# A helical minibinder against a streptococcal DUF3850 protein

Target, a DUF3850 domain-containing protein from Streptococcus: MKKHDLKCHPQYFEAIKNGLKTFECRYNDRGFQVGDQLILREYDSQLGYSGRVLTKTVTYILSDFIGLTDNFVILSLDENSRK

Starting binder, 65 residues: GSDKISKEEGKKILAALAKEEEPIDDLELEDLMAKVVGREISIEAMDNFFQKLAPIVIKELKEES

Folding the sequences together gives this model.
Amino acid sequence: MKKHDLKCHPQYFEAIKNGLKTFECRYNDRGFQVGDQLILREYDSQLGYSGRVLTKTVTYILSDFIGLTDNFVILSLDENSRK
Amino acid sequence: GSDKISKEEGKKILAALAKEEEPIDDLELEDLMAKVVGREISIEAMDNFFQKLAPIVIKELKEES
């Protein structure tokens, strides 16, 4: 299990927190695996880090886009966002 | 306007993502998708696309090759 520290813009951070957004599209430069944790830190380009953090578990990985480079992966986040 | 992404639009989105050689954030992803489909794309439409339609489109592309 690895932990991945990721910046997340406030509007998408809020959507993930509320369960409206259940995915992350990220560059596959870190070897993401099912069971890894994403530490999503709310970050605004003008204000910096707010201090809010969400921790999500990767439940599924969509990759291998035939005929396409494997530069991006779609990471499904655990469904339980309302604790 | 229709908020749903079609299979044809989905193929274009995946092709555009495959051409991206550097990391993009959520705002850049939303903008890329909106430009490809020619309209605004809600977070709900993005979520539905990646969670439901994209696997189908990828499977169809694999079967065509």
């Amino acid at each position: 299990m690895k932990k991945h520290d990721l910046k997340c813009h406030p509007q998408y951070f809020e959507a993930i927190k509320n369960g409206l957004k259940t995915f992350e599209c990220r560059y596959n430069d870190r070897g993401f695996q099912v069971g890894d944790q994403l530490i999503l830190r709310e970050y605004d380009s003008q204000l910096g880090y707010s201090g809010r953090v969400l921790t999500k578990t990767v439940t599924y990985i969509l990759s291998d886009f035939i005929g396409l480079t494997d530069n991006f992966v779609i990471l499904s986040l655990d469904e339980n966002s309302r604790k | 306007g229709s908020d749903k992404i079609s299979k044809e639009e989905g193929k274009k989105i995946l092709a555009a993502l495959a051409k991206e050689e550097e990391p993009i954030d959520d705002l850049e992803l939303e903008d890329l998708m909106a430009k490809v489909v020619g309209r605004e794309i809600s977070i709900e439409a993005m979520d539905n696309f990646f969670q439901k339609l994209a696997p189908i489109v990828i499977k169809e592309l694999k079967e065509e090759s």

The site centers on the target's strand residues F23, C25, L62, F72 and I74. On one side lie helical Y12 and A15 and the L20–T22 loop; on the other, loop residues F65, I66 and L68. All three binder helices reach this surface.

Structures and binding effects here are a model's predictions, not measurements. Each step modifies the incumbent, the best design so far.

## Helix 3 and its neighbors

Step 1. Carrying D47K/I58L, the binder is predicted to be severely impaired. The model cannot place it reliably. Binder D47 hydrogen-bonds to target T22 and its backbone, and I58 rests against target L62 and F65. Lysine cannot accept hydrogen bonds and brings positive charge near target K21, a plausible cause.

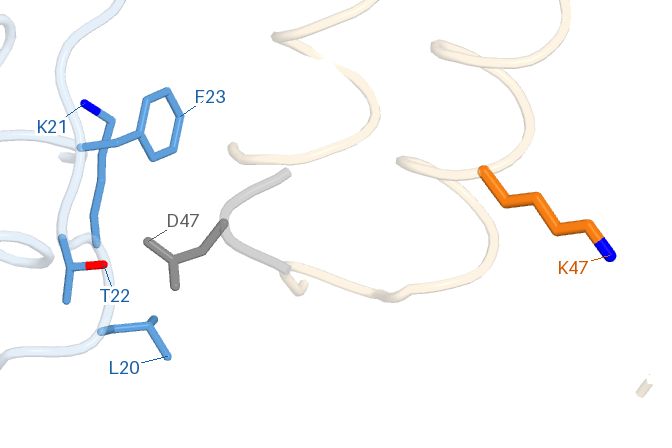
D47K overlaid on the earlier pose near target L20–F23, with the old side chain gray, the new one orange and target residues blue. Throughout, dashed lines are the polar contacts of just the one model drawn; the text counts only contacts that most of the models share.

Step 2. The affinity expected from P55V/K62F falls far below the incumbent's, and the pose is uncertain. Binder P55 touches target L62, while K62 forms a salt bridge with target D64 that phenylalanine cannot replace.

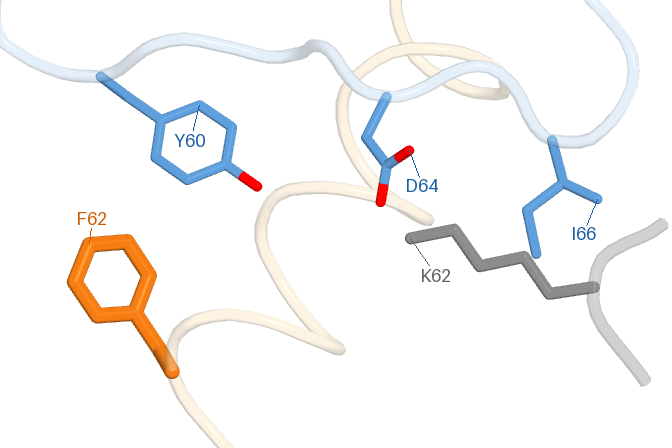
K62F overlaid on the earlier pose near target Y60, D64 and I66.

Step 3. With A18G/D47N/Q51L included, the binder is predicted to underperform the incumbent. No dependable pose emerges. Glycine removes the side chain that meets target L68, and leucine cannot make Q51's hydrogen bonds to target T22 and S76.

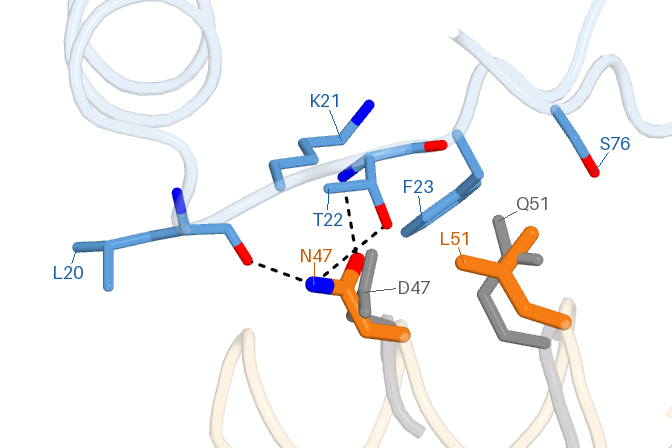
D47N/Q51L beside target L20–F23 and S76.

Step 4. Carrying A18W/F50W/S65Q, the binder improves in predicted binding and becomes the incumbent. W18 stays against target L68, W50 adds target L62 to the F23 and I74 that phenylalanine covered, and Q65 reaches target I66. Binder D26 gains a hydrogen bond to the target's C25 backbone, while several contacts lapse, including binder P55's with target L62. Fuller coverage of hydrophobic surface probably helps, though no change is isolated.

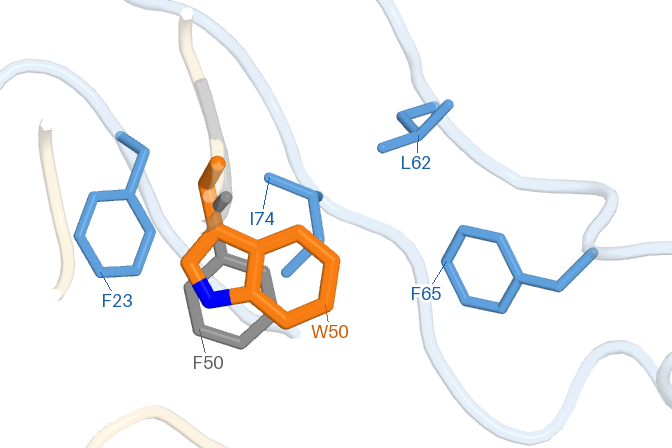
F50W among target F23, L62, F65 and I74.

Step 5. The computed affinity of E21L/L27M/D47L trails the incumbent's by a wide margin, with no trustworthy pose. Binder E21 only grazes target N71, and L27 leans on target Y12. The clearest chemical loss is at 47, where leucine cannot hydrogen-bond to target T22.

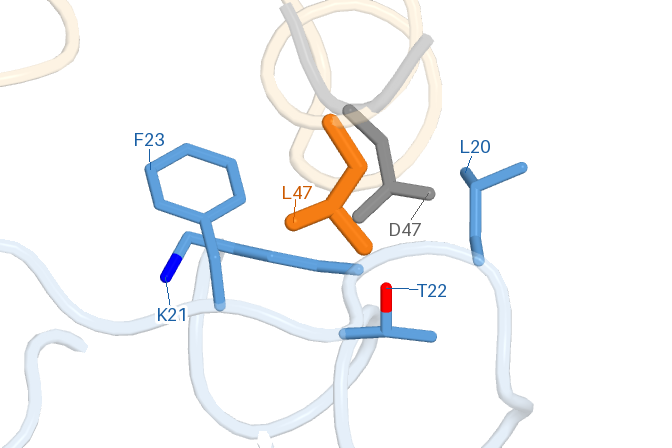
D47L overlaid on the earlier pose near target L20–F23.

Step 6. With P23A/A54W/K62R, the binder is expected to do far worse, and its placement is unresolved. Binder P23 meets target Y27, K62 now lies against target I66, and A54 just reaches target L62. Tryptophan may crowd that space, or losing proline may loosen the binder's loop.

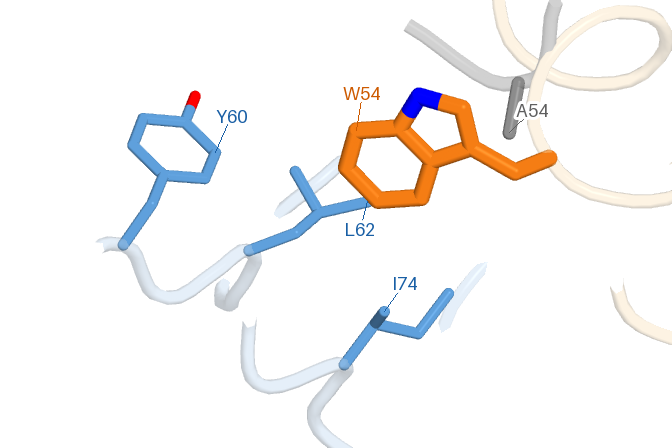
A54W near target Y60, L62 and I74.

## Around target Y12 and T22

Step 7. Carrying E30I/I43D/D47E, the binder is heavily impaired in the prediction. It finds no reliable pose. Isoleucine forfeits E30's hydrogen bond to target Y12, and aspartate puts charge where I43 nestles among target Y12, A15, L20 and K21. Glutamate at 47 keeps the charge but may overshoot target T22.

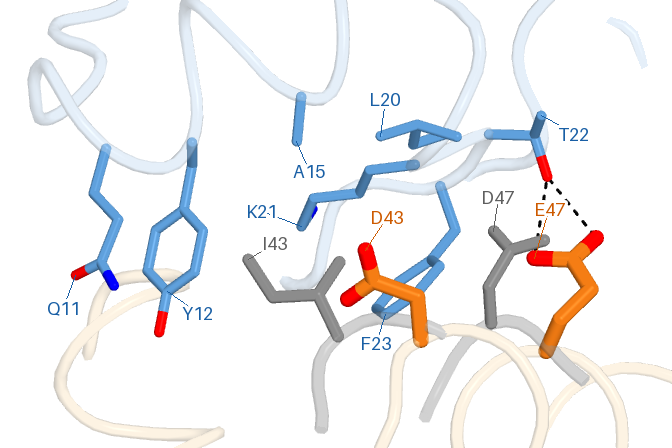
D47E/I43D beside target Q11, Y12, A15 and L20–F23.

Step 8. The modelled affinity of I43F/Q65K lies far below the incumbent's, with the pose in doubt. Phenylalanine may be too large for the niche beside target Y12 and A15, although replacing Q65, which touches target I66, could also matter.

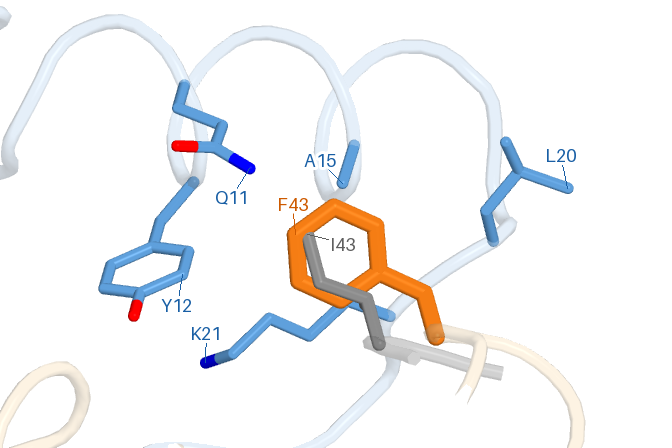
I43F amid target Q11, Y12, A15, L20 and K21.

Step 9. With L27Y/I43L/Q51K, the binder is predicted to underperform badly and has no settled placement. Tyrosine adds bulk against target Y12, leucine moves the branch point at 43, and lysine cannot reproduce glutamine's mix of donor and acceptor at target T22 and S76.

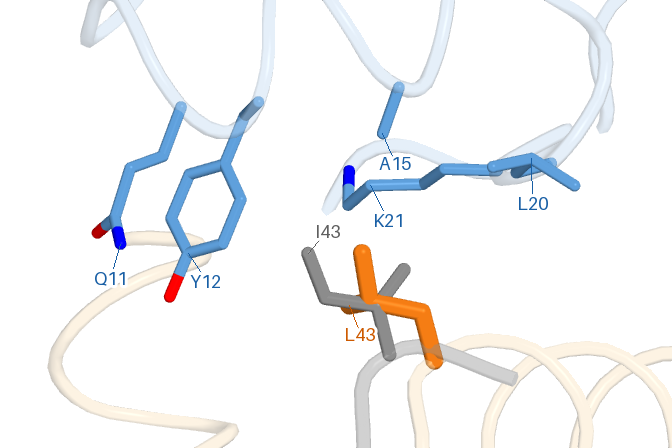
I43L amid target Q11, Y12, A15, L20 and K21.

Step 10. Carrying E21K/W50F/Q51M, the binder is weaker in predicted binding. Binder K21 makes no lasting contact, and F50 holds target F23 and I74 but gives up L62. M51 touches target F23 and S76 without glutamine's hydrogen bonds. The losses at 50 and 51 could each contribute.

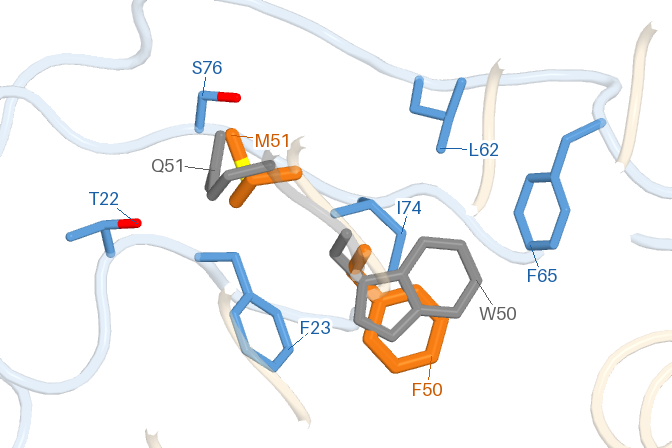
W50F/Q51M near target T22, F23, L62, F65, I74 and S76.

Step 11. The predicted affinity of E21R/E30H exceeds the incumbent's, and both changes carry forward. R21, like the glutamate, only brushes target N71. H30 retains the hydrogen bond to target Y12 and also rests against it. That ring contact is the visible gain, but removing two negative charges may help too.

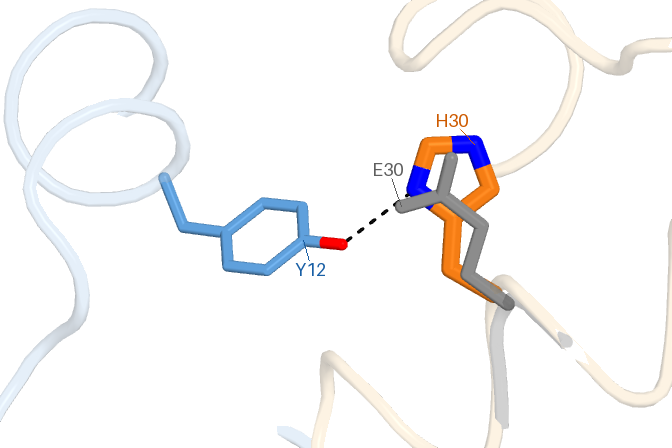
E30H beside target Y12.

Step 12. With A15L/D47N/Q51M, the binder is expected to track the incumbent closely, and the incumbent stays. Binder L15 has no steady contact. N47 keeps the bonds to target T22 and adds one to the target's L20 backbone, which binder I43 now also approaches through side-chain contact with L20. These gains may offset M51's lost hydrogen bonds.

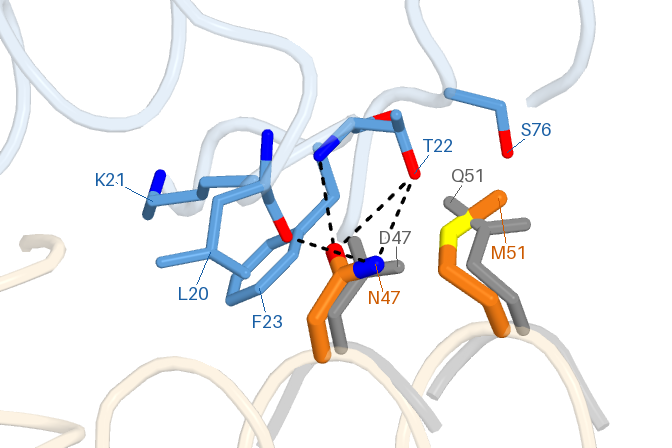
D47N/Q51M beside target L20–F23 and S76.

Step 13. Carrying L17A/D47N/I58V, the binder loses predicted affinity. N47 again reaches the target's L20 backbone, but A17 scarcely meets target F72, and V58 keeps target F65 while losing L62. Binder L14's contact with target F65 and D26's backbone bond to target C25 also disappear, suggesting a looser fit.

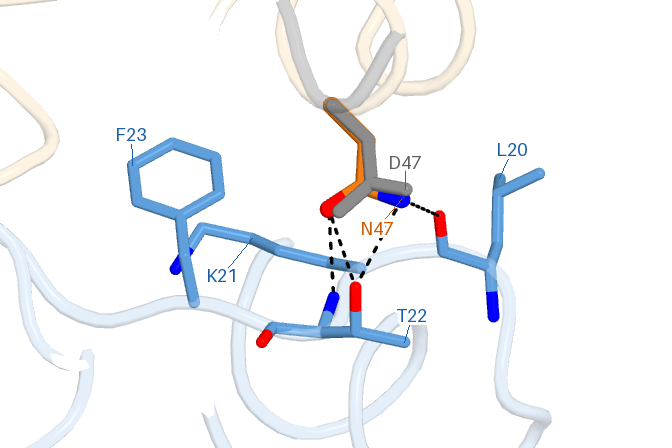
D47N beside target L20–F23.

Step 14. The computed affinity of R21S/I43W/W50N falls far short of the incumbent's, with no credible pose. Serine replaces a marginal contact with target N71. More likely causes are tryptophan crowding the niche beside target Y12 and asparagine uncovering target F23, L62 and I74.

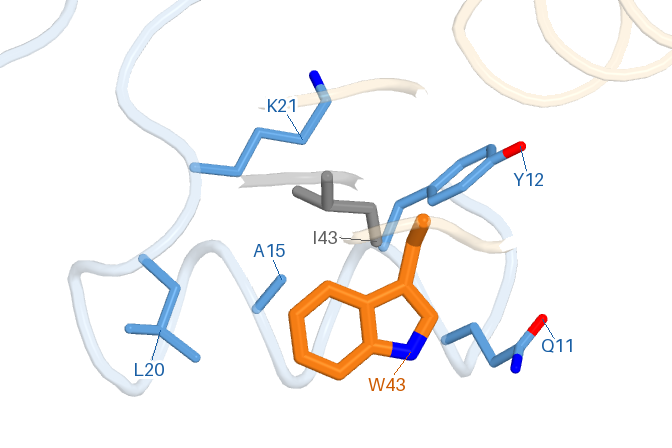
I43W amid target Q11, Y12, A15, L20 and K21.

Step 15. With L27Q/L29N/I43V, the binder is predicted to roughly match the incumbent, which remains. Q27 still meets target Y12, and N29 keeps target C25 but loses F23. V43 preserves isoleucine's contacts with target Y12, A15 and K21, suggesting that this niche suits compact, β-branched side chains.

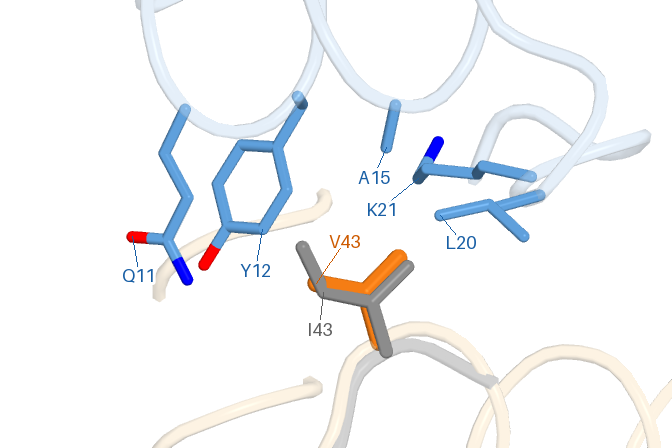
I43V amid target Q11, Y12, A15, L20 and K21.

## The strand face and its flanking loops

Step 16. Carrying L29V/A54P, the binder is strongly impaired in modelled binding and cannot be placed with confidence. Valine shortens the side chain covering target F23 and C25. Proline, near target L62, may distort helix 3. Since asparagine is tolerated at 29, proline is the likelier cause, though valine's branching could also hurt.

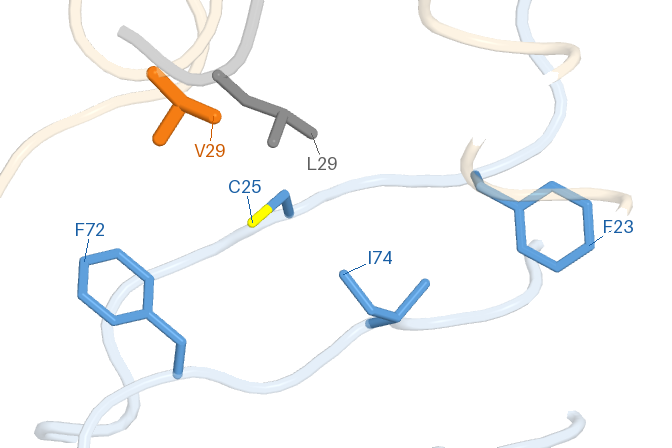
L29V near target F23, C25, F72 and I74.

Step 17. The predicted affinity of A15L/L17A/I58V surpasses the incumbent's, and all three carry forward. Binder L15 grazes target I66, A17 sits against target F72, and V58 holds target F65 but not L62. Binder E22 now touches target N71 and F72 and hydrogen-bonds to the N71 backbone. Step 13 shares L17A/I58V, so their effect appears to depend on context: here they come with L15 and D47 rather than A15 and N47.

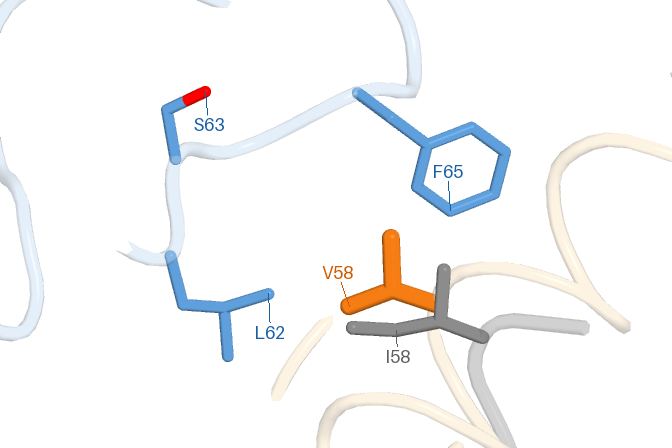
I58V near target L62, S63 and F65.

Step 18. With D47N/Q51M/E63A, the binder is expected to underperform the incumbent. N47 adds its bond to the target's L20 backbone, M51 trades hydrogen bonds for contact with target F23 and S76, and binder position 63 stays off the interface. Binder E22 loses target N71 and F72, despite new contacts from its neighbors. That shift may explain why D47N/Q51M fares worse here than in step 12.

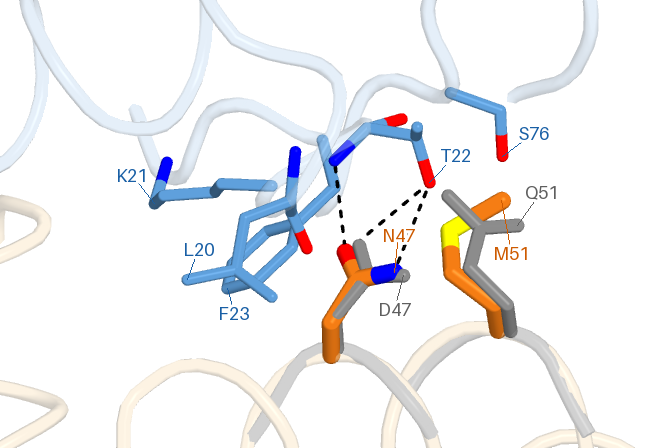
D47N/Q51M beside target L20–F23 and S76.

## What the target wants

The best design comes from step 17 and carries A15L/L17A/A18W/E21R/E30H/F50W/I58V/S65Q. It has a confidently modelled interface and is predicted to bind far better than the start.

Final binder: GSDKISKEEGKKILLAAWKEREPIDDLELHDLMAKVVGREISIEAMDNFWQKLAPIVVKELKEEQ

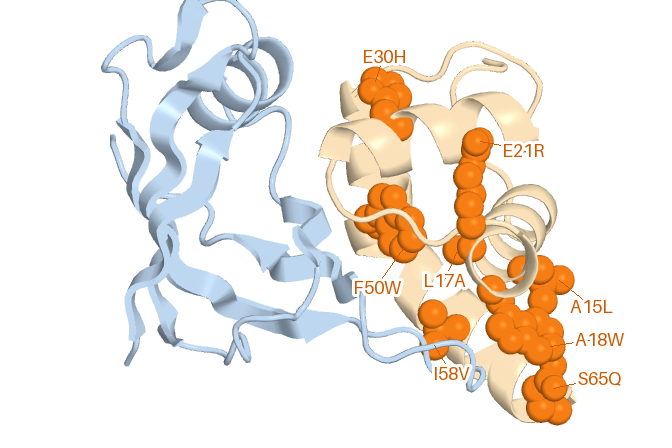
The final complex, with the target pale blue, the binder pale orange and side chains that differ from the start as orange spheres.

The predictions favor broad hydrophobic coverage: binder W50 over target F23, L62 and I74, W18 against target I66 and L68, and the smaller A17 and V58 at target F72 and F65. Near target Y12, they favor isoleucine or valine at binder 43 and histidine at 30, which offers both a ring and a hydrogen bond.

Polar contacts anchor the edges. Binder D47 and Q51 hydrogen-bond to target T22, with Q51 also reaching S76. Binder D26 pairs with target K21 and the C25 backbone, and E22 engages target N71 and F72. Asparagine at 47 and methionine at 51 can be tolerated but appear in no improved design.

The predictions argue against lysine, leucine or glutamate at binder 47; aromatics, aspartate or leucine at 43; a smaller residue at 50; and tryptophan or proline at 54. Every change is tested in combination, so these preferences remain inferences.